# A minibinder against ribosomal RNA methyltransferase H

The target was ribosomal RNA large subunit methyltransferase H from Clostridia, a member of an enzyme family that methylates bacterial 23S rRNA.

Target sequence: MRLRIVCVGKIREKWLSEGIAEYRKRLSRYCETEIVEVPDSPDSLPDKQIAGREGAAILSRVKSSSVVWLMDLSGETMDSAGFSRELMKGFENGGSEITIVIGGSNGFSDEVIDRADRRIRFSDMTFTHPMSRLILLEQCFRAFKIARGETYHK

The starting minibinder had 88 residues: SYYHIKLTDEQILSLFPAFLEKAKEKGVSVDEDKALENMRKNYIPNTIDPGEYFFLFKIEEDLVFEVFVNEKDGKLIPTETDIVDYNQ

A model of the two together, with the target as the first chain:
Amino acid sequence: MRLRIVCVGKIREKWLSEGIAEYRKRLSRYCETEIVEVPDSPDSLPDKQIAGREGAAILSRVKSSSVVWLMDLSGETMDSAGFSRELMKGFENGGSEITIVIGGSNGFSDEVIDRADRRIRFSDMTFTHPMSRLILLEQCFRAFKIARGETYHK
Amino acid sequence: SYYHIKLTDEQILSLFPAFLEKAKEKGVSVDEDKALENMRKNYIPNTIDPGEYFFLFKIEEDLVFEVFVNEKDGKLIPTETDIVDYNQ
Repeated sequence: MRLRIVCVGKIREKWLSEGIAEYRKRLSRYCETEIVEVPDSPDSLPDKQIAGREGAAILSRVKSSSVVWLMDLSGETMDSAGFSRELMKGFENGGSEITIVIGGSNGFSDEVIDRADRRIRFSDMTFTHPMSRLILLEQCFRAFKIARGETYHK
Repeated sequence: SYYHIKLTDEQILSLFPAFLEKAKEKGVSVDEDKALENMRKNYIPNTIDPGEYFFLFKIEEDLVFEVFVNEKDGKLIPTETDIVDYNQ
């Protein structure tokens, strides 16, 4: 099983990069986890140009055979048990690899949306894109714990 | 829809001088024949607006040529270019 997380931009804050590394380590017991960062764009570019450039960069790092999920505010919501079931079904049905994409501030290009197999959101609340990366990793770890009937204390 | 934009060999060749100029500017050493062949094989379009596109050409696994173009009557006019190493 392989989880690829394609993200726009780099993590700048040390505490956040350390948290991401910790959850990647925890996930390594259950699946191969790969984080792929694509360059973000200068703020001076028009919004549509940012979305187009980042869309092409995202698609360049997505394998043609991979199942692709977008983290998207218009996506479907689910609770942790639901996310666990859907993630495990995705691995069963998708040839053992799922690519989850976290876009930049300007959303996804039409080409990325057309490529996607599913669109999912964490919550009706919004999070910064760097925080979304950490939250996604924690939720993936929780999903494996739930699927295996393992205790997860917080 | 937009994912299926296909460039002709003539269109790709028309962008190659802009790639070579950016490569020289940034001190990027390339095999020109291989670079052009890779541009023909490995590119990703994204539509900005009617007649305005972004193309990402994979020169090597992690080395890309990025170009914003205006299109008029099938001709591509580059407006902004870069060569980016995704490992840096």

The site centered on a target helix running from K48 to R61, where small residues (G52, G55, A56, A57) lay among long, charged ones. A neighboring helix contributed E111, D114 and R115. The binder faced this surface with three strands and several loops.

All structures and binding changes described here were computed, and none was checked by experiment. Each trial mutated the best design so far, called the template, and was compared with it.

## The target's arginines

In trial 1, the binder with D62L was predicted to underperform the template. The binder's loop residue D62 had formed a salt bridge with target R61, whereas leucine only grazed that arginine. Loss of the charge pairing was the likely cost, and aspartate stayed.

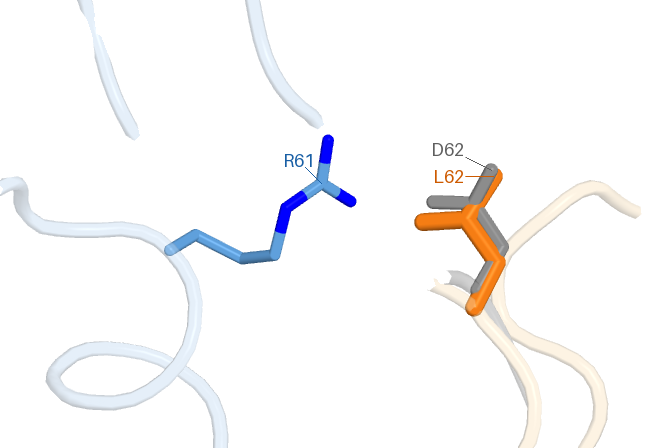
D62L beside target R61, with the old side chain gray, the new one orange and the target's residues blue. Throughout, dashed lines are the polar contacts of just the one model drawn; the text follows the consensus of the predictions, so the two can differ.

In trial 2, E66H appeared to leave predicted affinity far lower. On the binder's third strand, E66 had both lain against target R53 and formed a salt bridge with it. With histidine, the binder could not be placed reliably on the target. A shorter, mostly neutral side chain was presumably a poor partner for arginine, and the mutation was dropped.

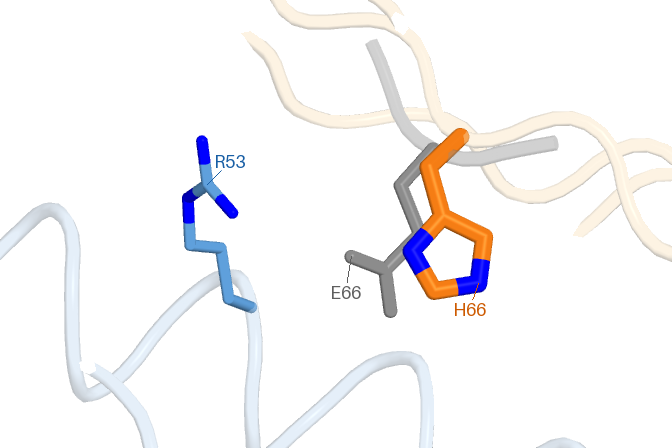
E66H shown with target R53.

## Along the central helix

Trial 3 concerned L7P/V64F, which helped predicted binding. Binder loop position 7 made no lasting target contact before or after. On the third strand, V64 had made none either, while F64 just reached target S60. Elsewhere, binder H4 gained contact with target E111 and a hydrogen bond to D114, and binder N46 gained a hydrogen bond to the backbone of target A56. Binder L56 lost touch with target A57 and S60. Neither mutation was tried alone, so the credit could not be divided, and both entered the template.

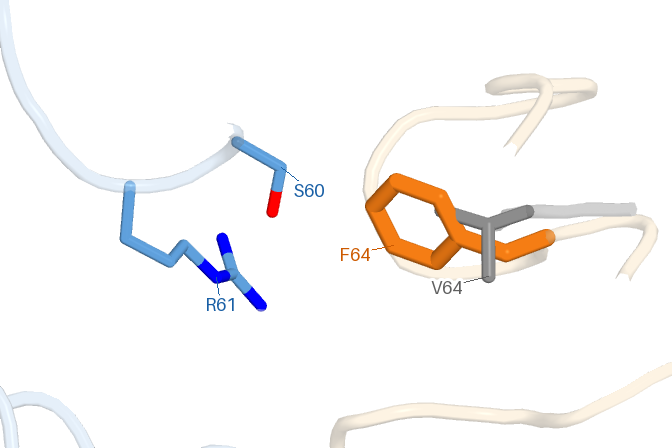
V64F shown with target S60 and R61.

When N46M was modeled in trial 4, the complex was stabilized. On the binder's first strand, N46 had rested against target G52, G55, A56 and E111, with hydrogen bonds to S109 and the A56 backbone. Methionine kept the packing and gave up those bonds. Binder E61 gained a backbone hydrogen bond to target R61, while binder H4 and T47 lost hydrogen bonds to target D114 and E111, respectively, and binder F54 left target G52. Glycine and alanine leave a shallow hollow on a helix, and a nonpolar side chain probably suited it better than an amide, which must shed water to be buried. M46 was carried forward.

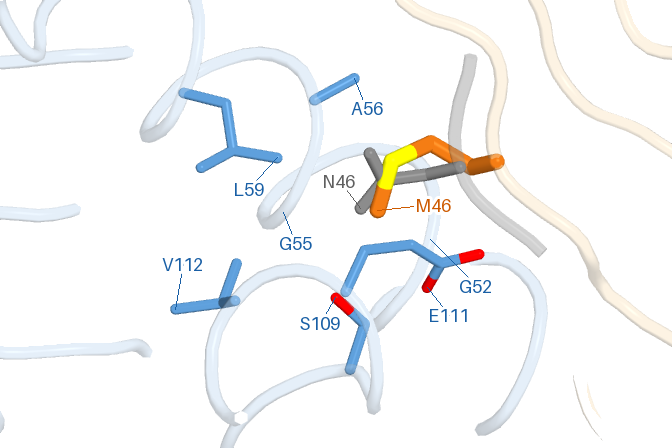
N46M among target residues including G52, G55, A56, S109 and E111.

## The first and second strands

With I48F, in trial 5, the target was expected to be held more weakly. The binder's first-strand I48 had leaned on target K48 and Q49. Phenylalanine did likewise and added a backbone hydrogen bond to K48, but the hydrogen bond from binder E52 to target Q49 disappeared. The larger ring may have disturbed this polar edge, and isoleucine remained.

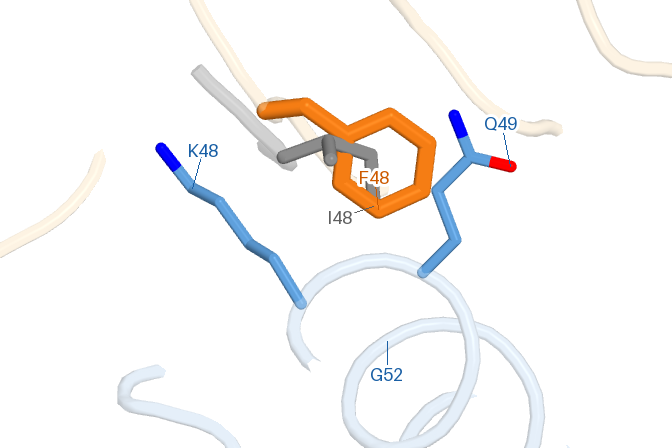
I48F shown with target K48, Q49 and G52.

In trial 6, the binder with L56Y fell short of the template in predicted binding. Leucine, on the second strand, had touched only target A56, whereas tyrosine also reached A57 and S60. Binder Y3 gained contact with target E111 as well. However, binder E61 and D62 lost their bonds to target R61, and binder F64 came away from target S60. The ring seemed to gain its footing at its neighbors' expense, and it was not kept.

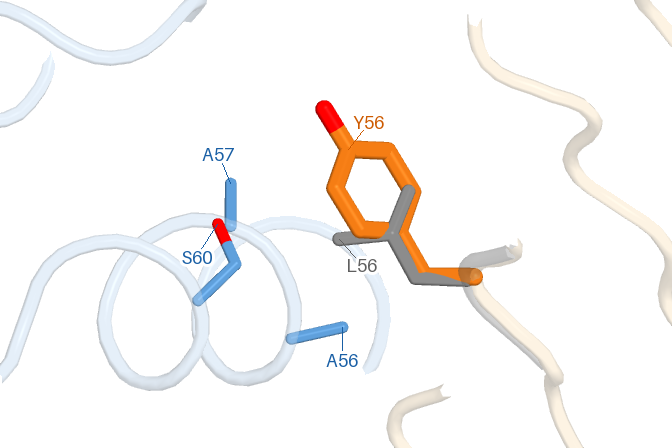
L56Y shown with target A56, A57 and S60.

In trial 7, F54Y/E66Y appeared to leave computed affinity far lower. The binder's second-strand F54 had covered target R53 and A56, while binder E66 paired with the same arginine. The double mutant yielded no dependable bound structure and was discarded. Removing the carboxylate echoed E66H, but the added hydroxyl at position 54 might also have contributed.

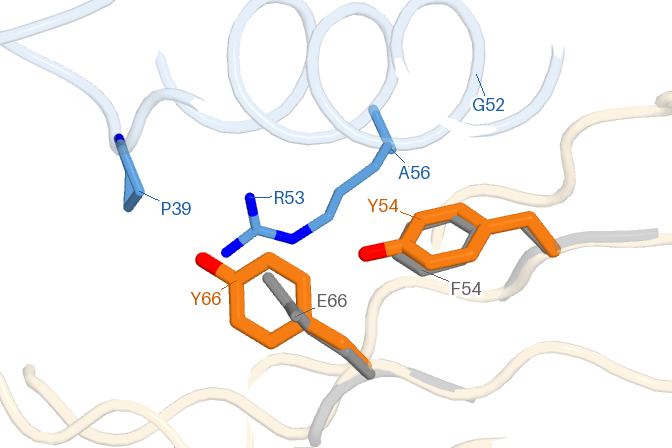
F54Y/E66Y laid onto the earlier design's pose, with target P39, G52, R53 and A56.

## A helix outside the contact surface

Trial 8 turned to D33E, which made little difference to predicted binding. This position in the binder's second helix had no persistent contact with the target as either acid, consistent with its tolerating an extra methylene group. The template kept D33.

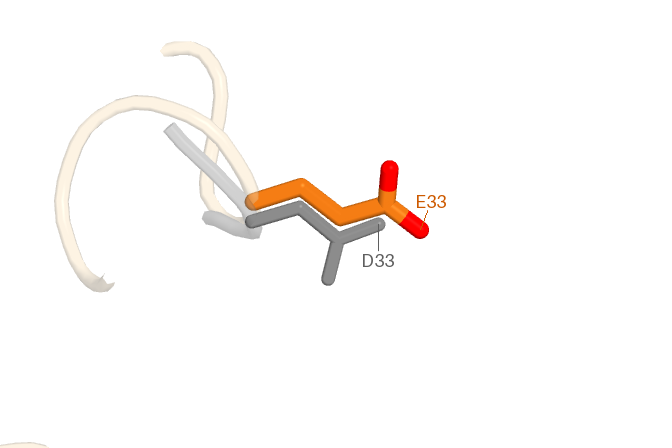
D33E, with no target residue near enough to be drawn.

## Side chains on the strand face

When L56F was modeled in trial 9, the complex was destabilized. Phenylalanine retained leucine's contact with target A56 and added S60, and binder Y2 settled against target L59, D114 and R115. As with tyrosine, though, binder E61 and D62 let go of target R61, and binder F64 of target S60. The shared losses suggested that aromatic bulk, more than tyrosine's hydroxyl, was the difficulty. Leucine stayed.

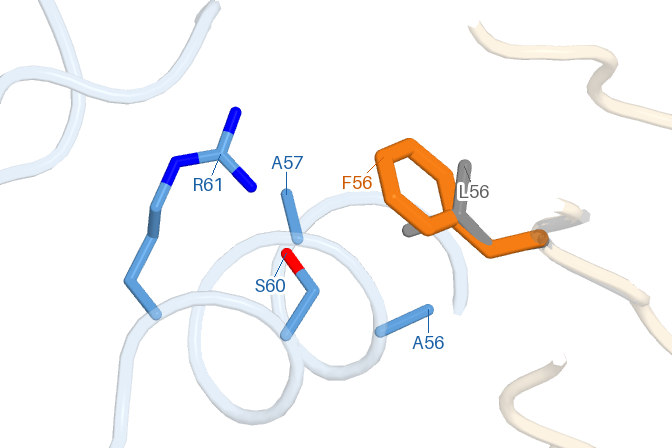
L56F shown with target A56, A57, S60 and R61.

With I48P, in trial 10, the target was expected to be held far more weakly. Proline touched target K48 and Q49 just as isoleucine had, so the contacts did not explain the result. Its constrained backbone and missing amide hydrogen may have strained the first strand. The mutation was set aside.

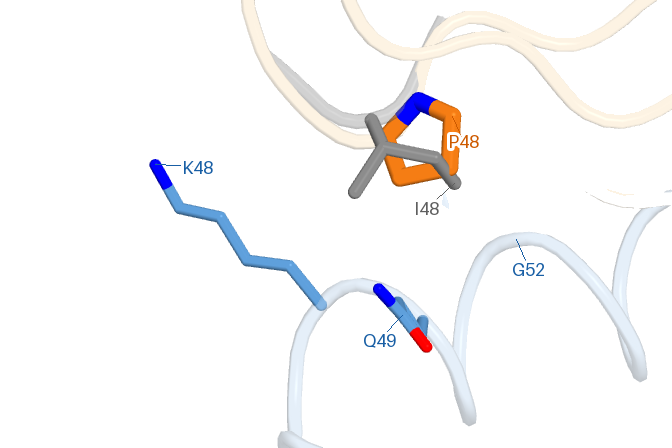
I48P shown with target K48, Q49 and G52.

In trial 11, the binder with F54Q was predicted to underperform the template by a wide margin. The phenyl ring had lain over target R53 and A56, and with glutamine no trustworthy binding arrangement emerged. A flexible amide probably could not replace a flat, nonpolar surface against arginine and alanine. F54 was retained.

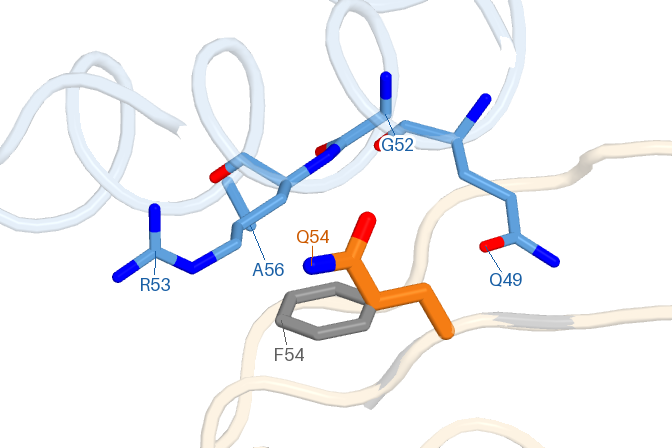
F54Q laid onto the earlier design's pose, with target Q49, G52, R53 and A56.

## The N-terminal loop and the strands

In trial 12, H4N seemed to leave predicted affinity about where it was. The binder's loop histidine had only brushed target E111, and asparagine made no sustained contact. That marginal interaction apparently mattered little, and the template was unchanged.

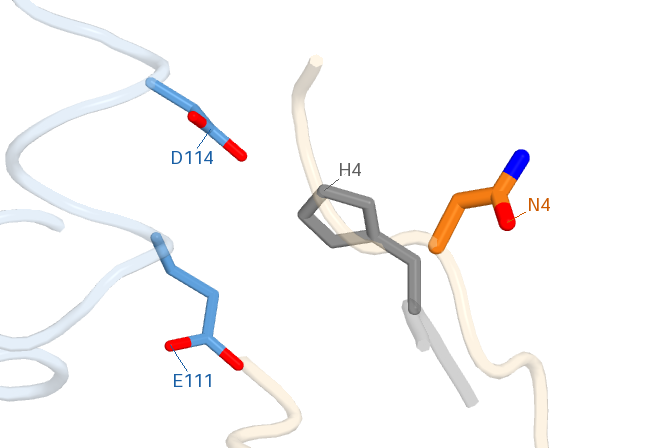
H4N shown with target E111 and D114.

Trial 13 concerned F57L, which helped binding in the model. Neither residue at this second-strand position engaged the target steadily, but binder Y2 gained packing against target L59, D114 and R115. The benefit was probably indirect, perhaps a shift within the binder that let its N-terminal loop settle. L57 joined the template.

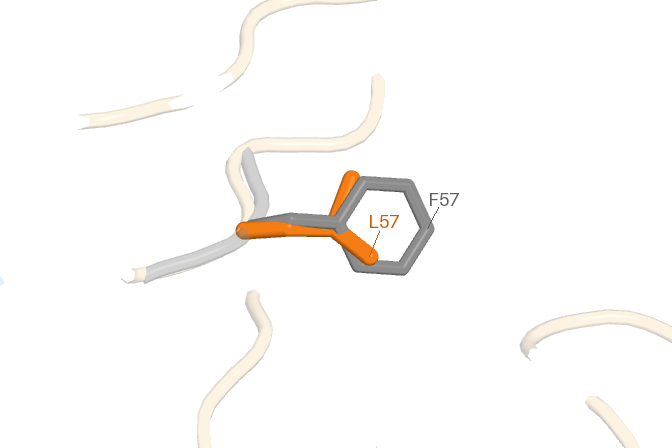
F57L, with no target residue near enough to be drawn.

When Y3D/I44M was modeled in trial 14, the complex was destabilized. The binder's loop residue Y3 had rested on target L59 and E111, and aspartate held neither. On the first strand, methionine kept isoleucine's contacts with target A56 and L59 but lost S60. Binder Y2 also lost its packing, although binder H4 regained a hydrogen bond to target D114. An aspartate near acidic target residues may have been repelled, but the two mutations were not separated. Neither was kept.

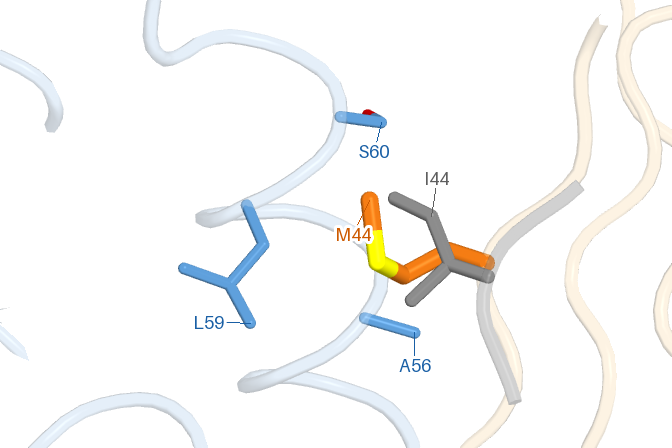
I44M shown with target A56, L59 and S60.

With M46I, in trial 15, the target was expected to be held about equally tightly. Binder M46 by then touched target G52, G55, A56, L59 and E111, and isoleucine kept all but G55 and L59. Binder H4 gained a hydrogen bond to target D114 and binder Y86 met target R61, while binder Y3 left target L59. The tie suggested that nonpolar character mattered more here than exact shape. Methionine remained.

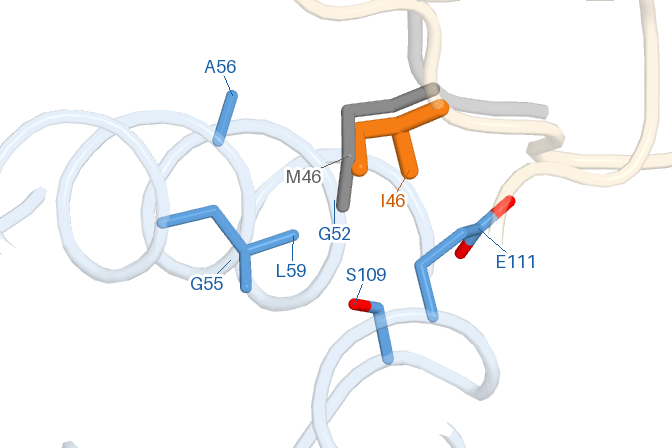
M46I among target residues including G52, G55, A56, L59 and E111.

## The whole interface

The best design was the template from trial 13, carrying L7P/N46M/F57L/V64F. It was predicted to bind far better than the starting design, and its interface was modeled with confidence.

Final sequence: SYYHIKPTDEQILSLFPAFLEKAKEKGVSVDEDKALENMRKNYIPMTIDPGEYFFLLKIEEDLFFEVFVNEKDGKLIPTETDIVDYNQ

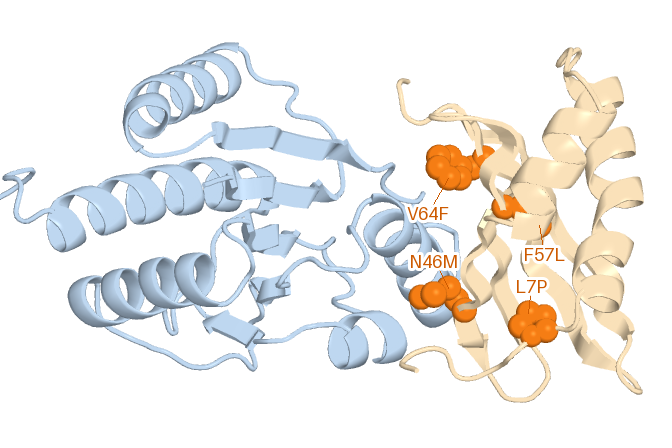
The final complex, with the target pale blue, the binder pale orange and the side chains that differ from the start as orange spheres.

The predictions favored a nonpolar binder surface over the small residues of the target's central helix: methionine or isoleucine at 46, phenylalanine at 54 and leucine at 56, with isoleucine at 48 on the edge. Around that surface they favored acids facing the target's arginines, above all binder E66 against R53, and also binder D62 against R61. Binder Y3 and I44, both touching target L59, fared better than their joint replacement. The predictions also favored binder L57 and the P7/F64 pair, although these made little or no direct contact.

They disfavored removing either of those acids, placing aromatic rings at binder positions 48 or 56, and especially proline at 48 or glutamine at 54. A larger side chain that touched more of the target brought no predicted advantage when neighboring polar contacts were lost along the way.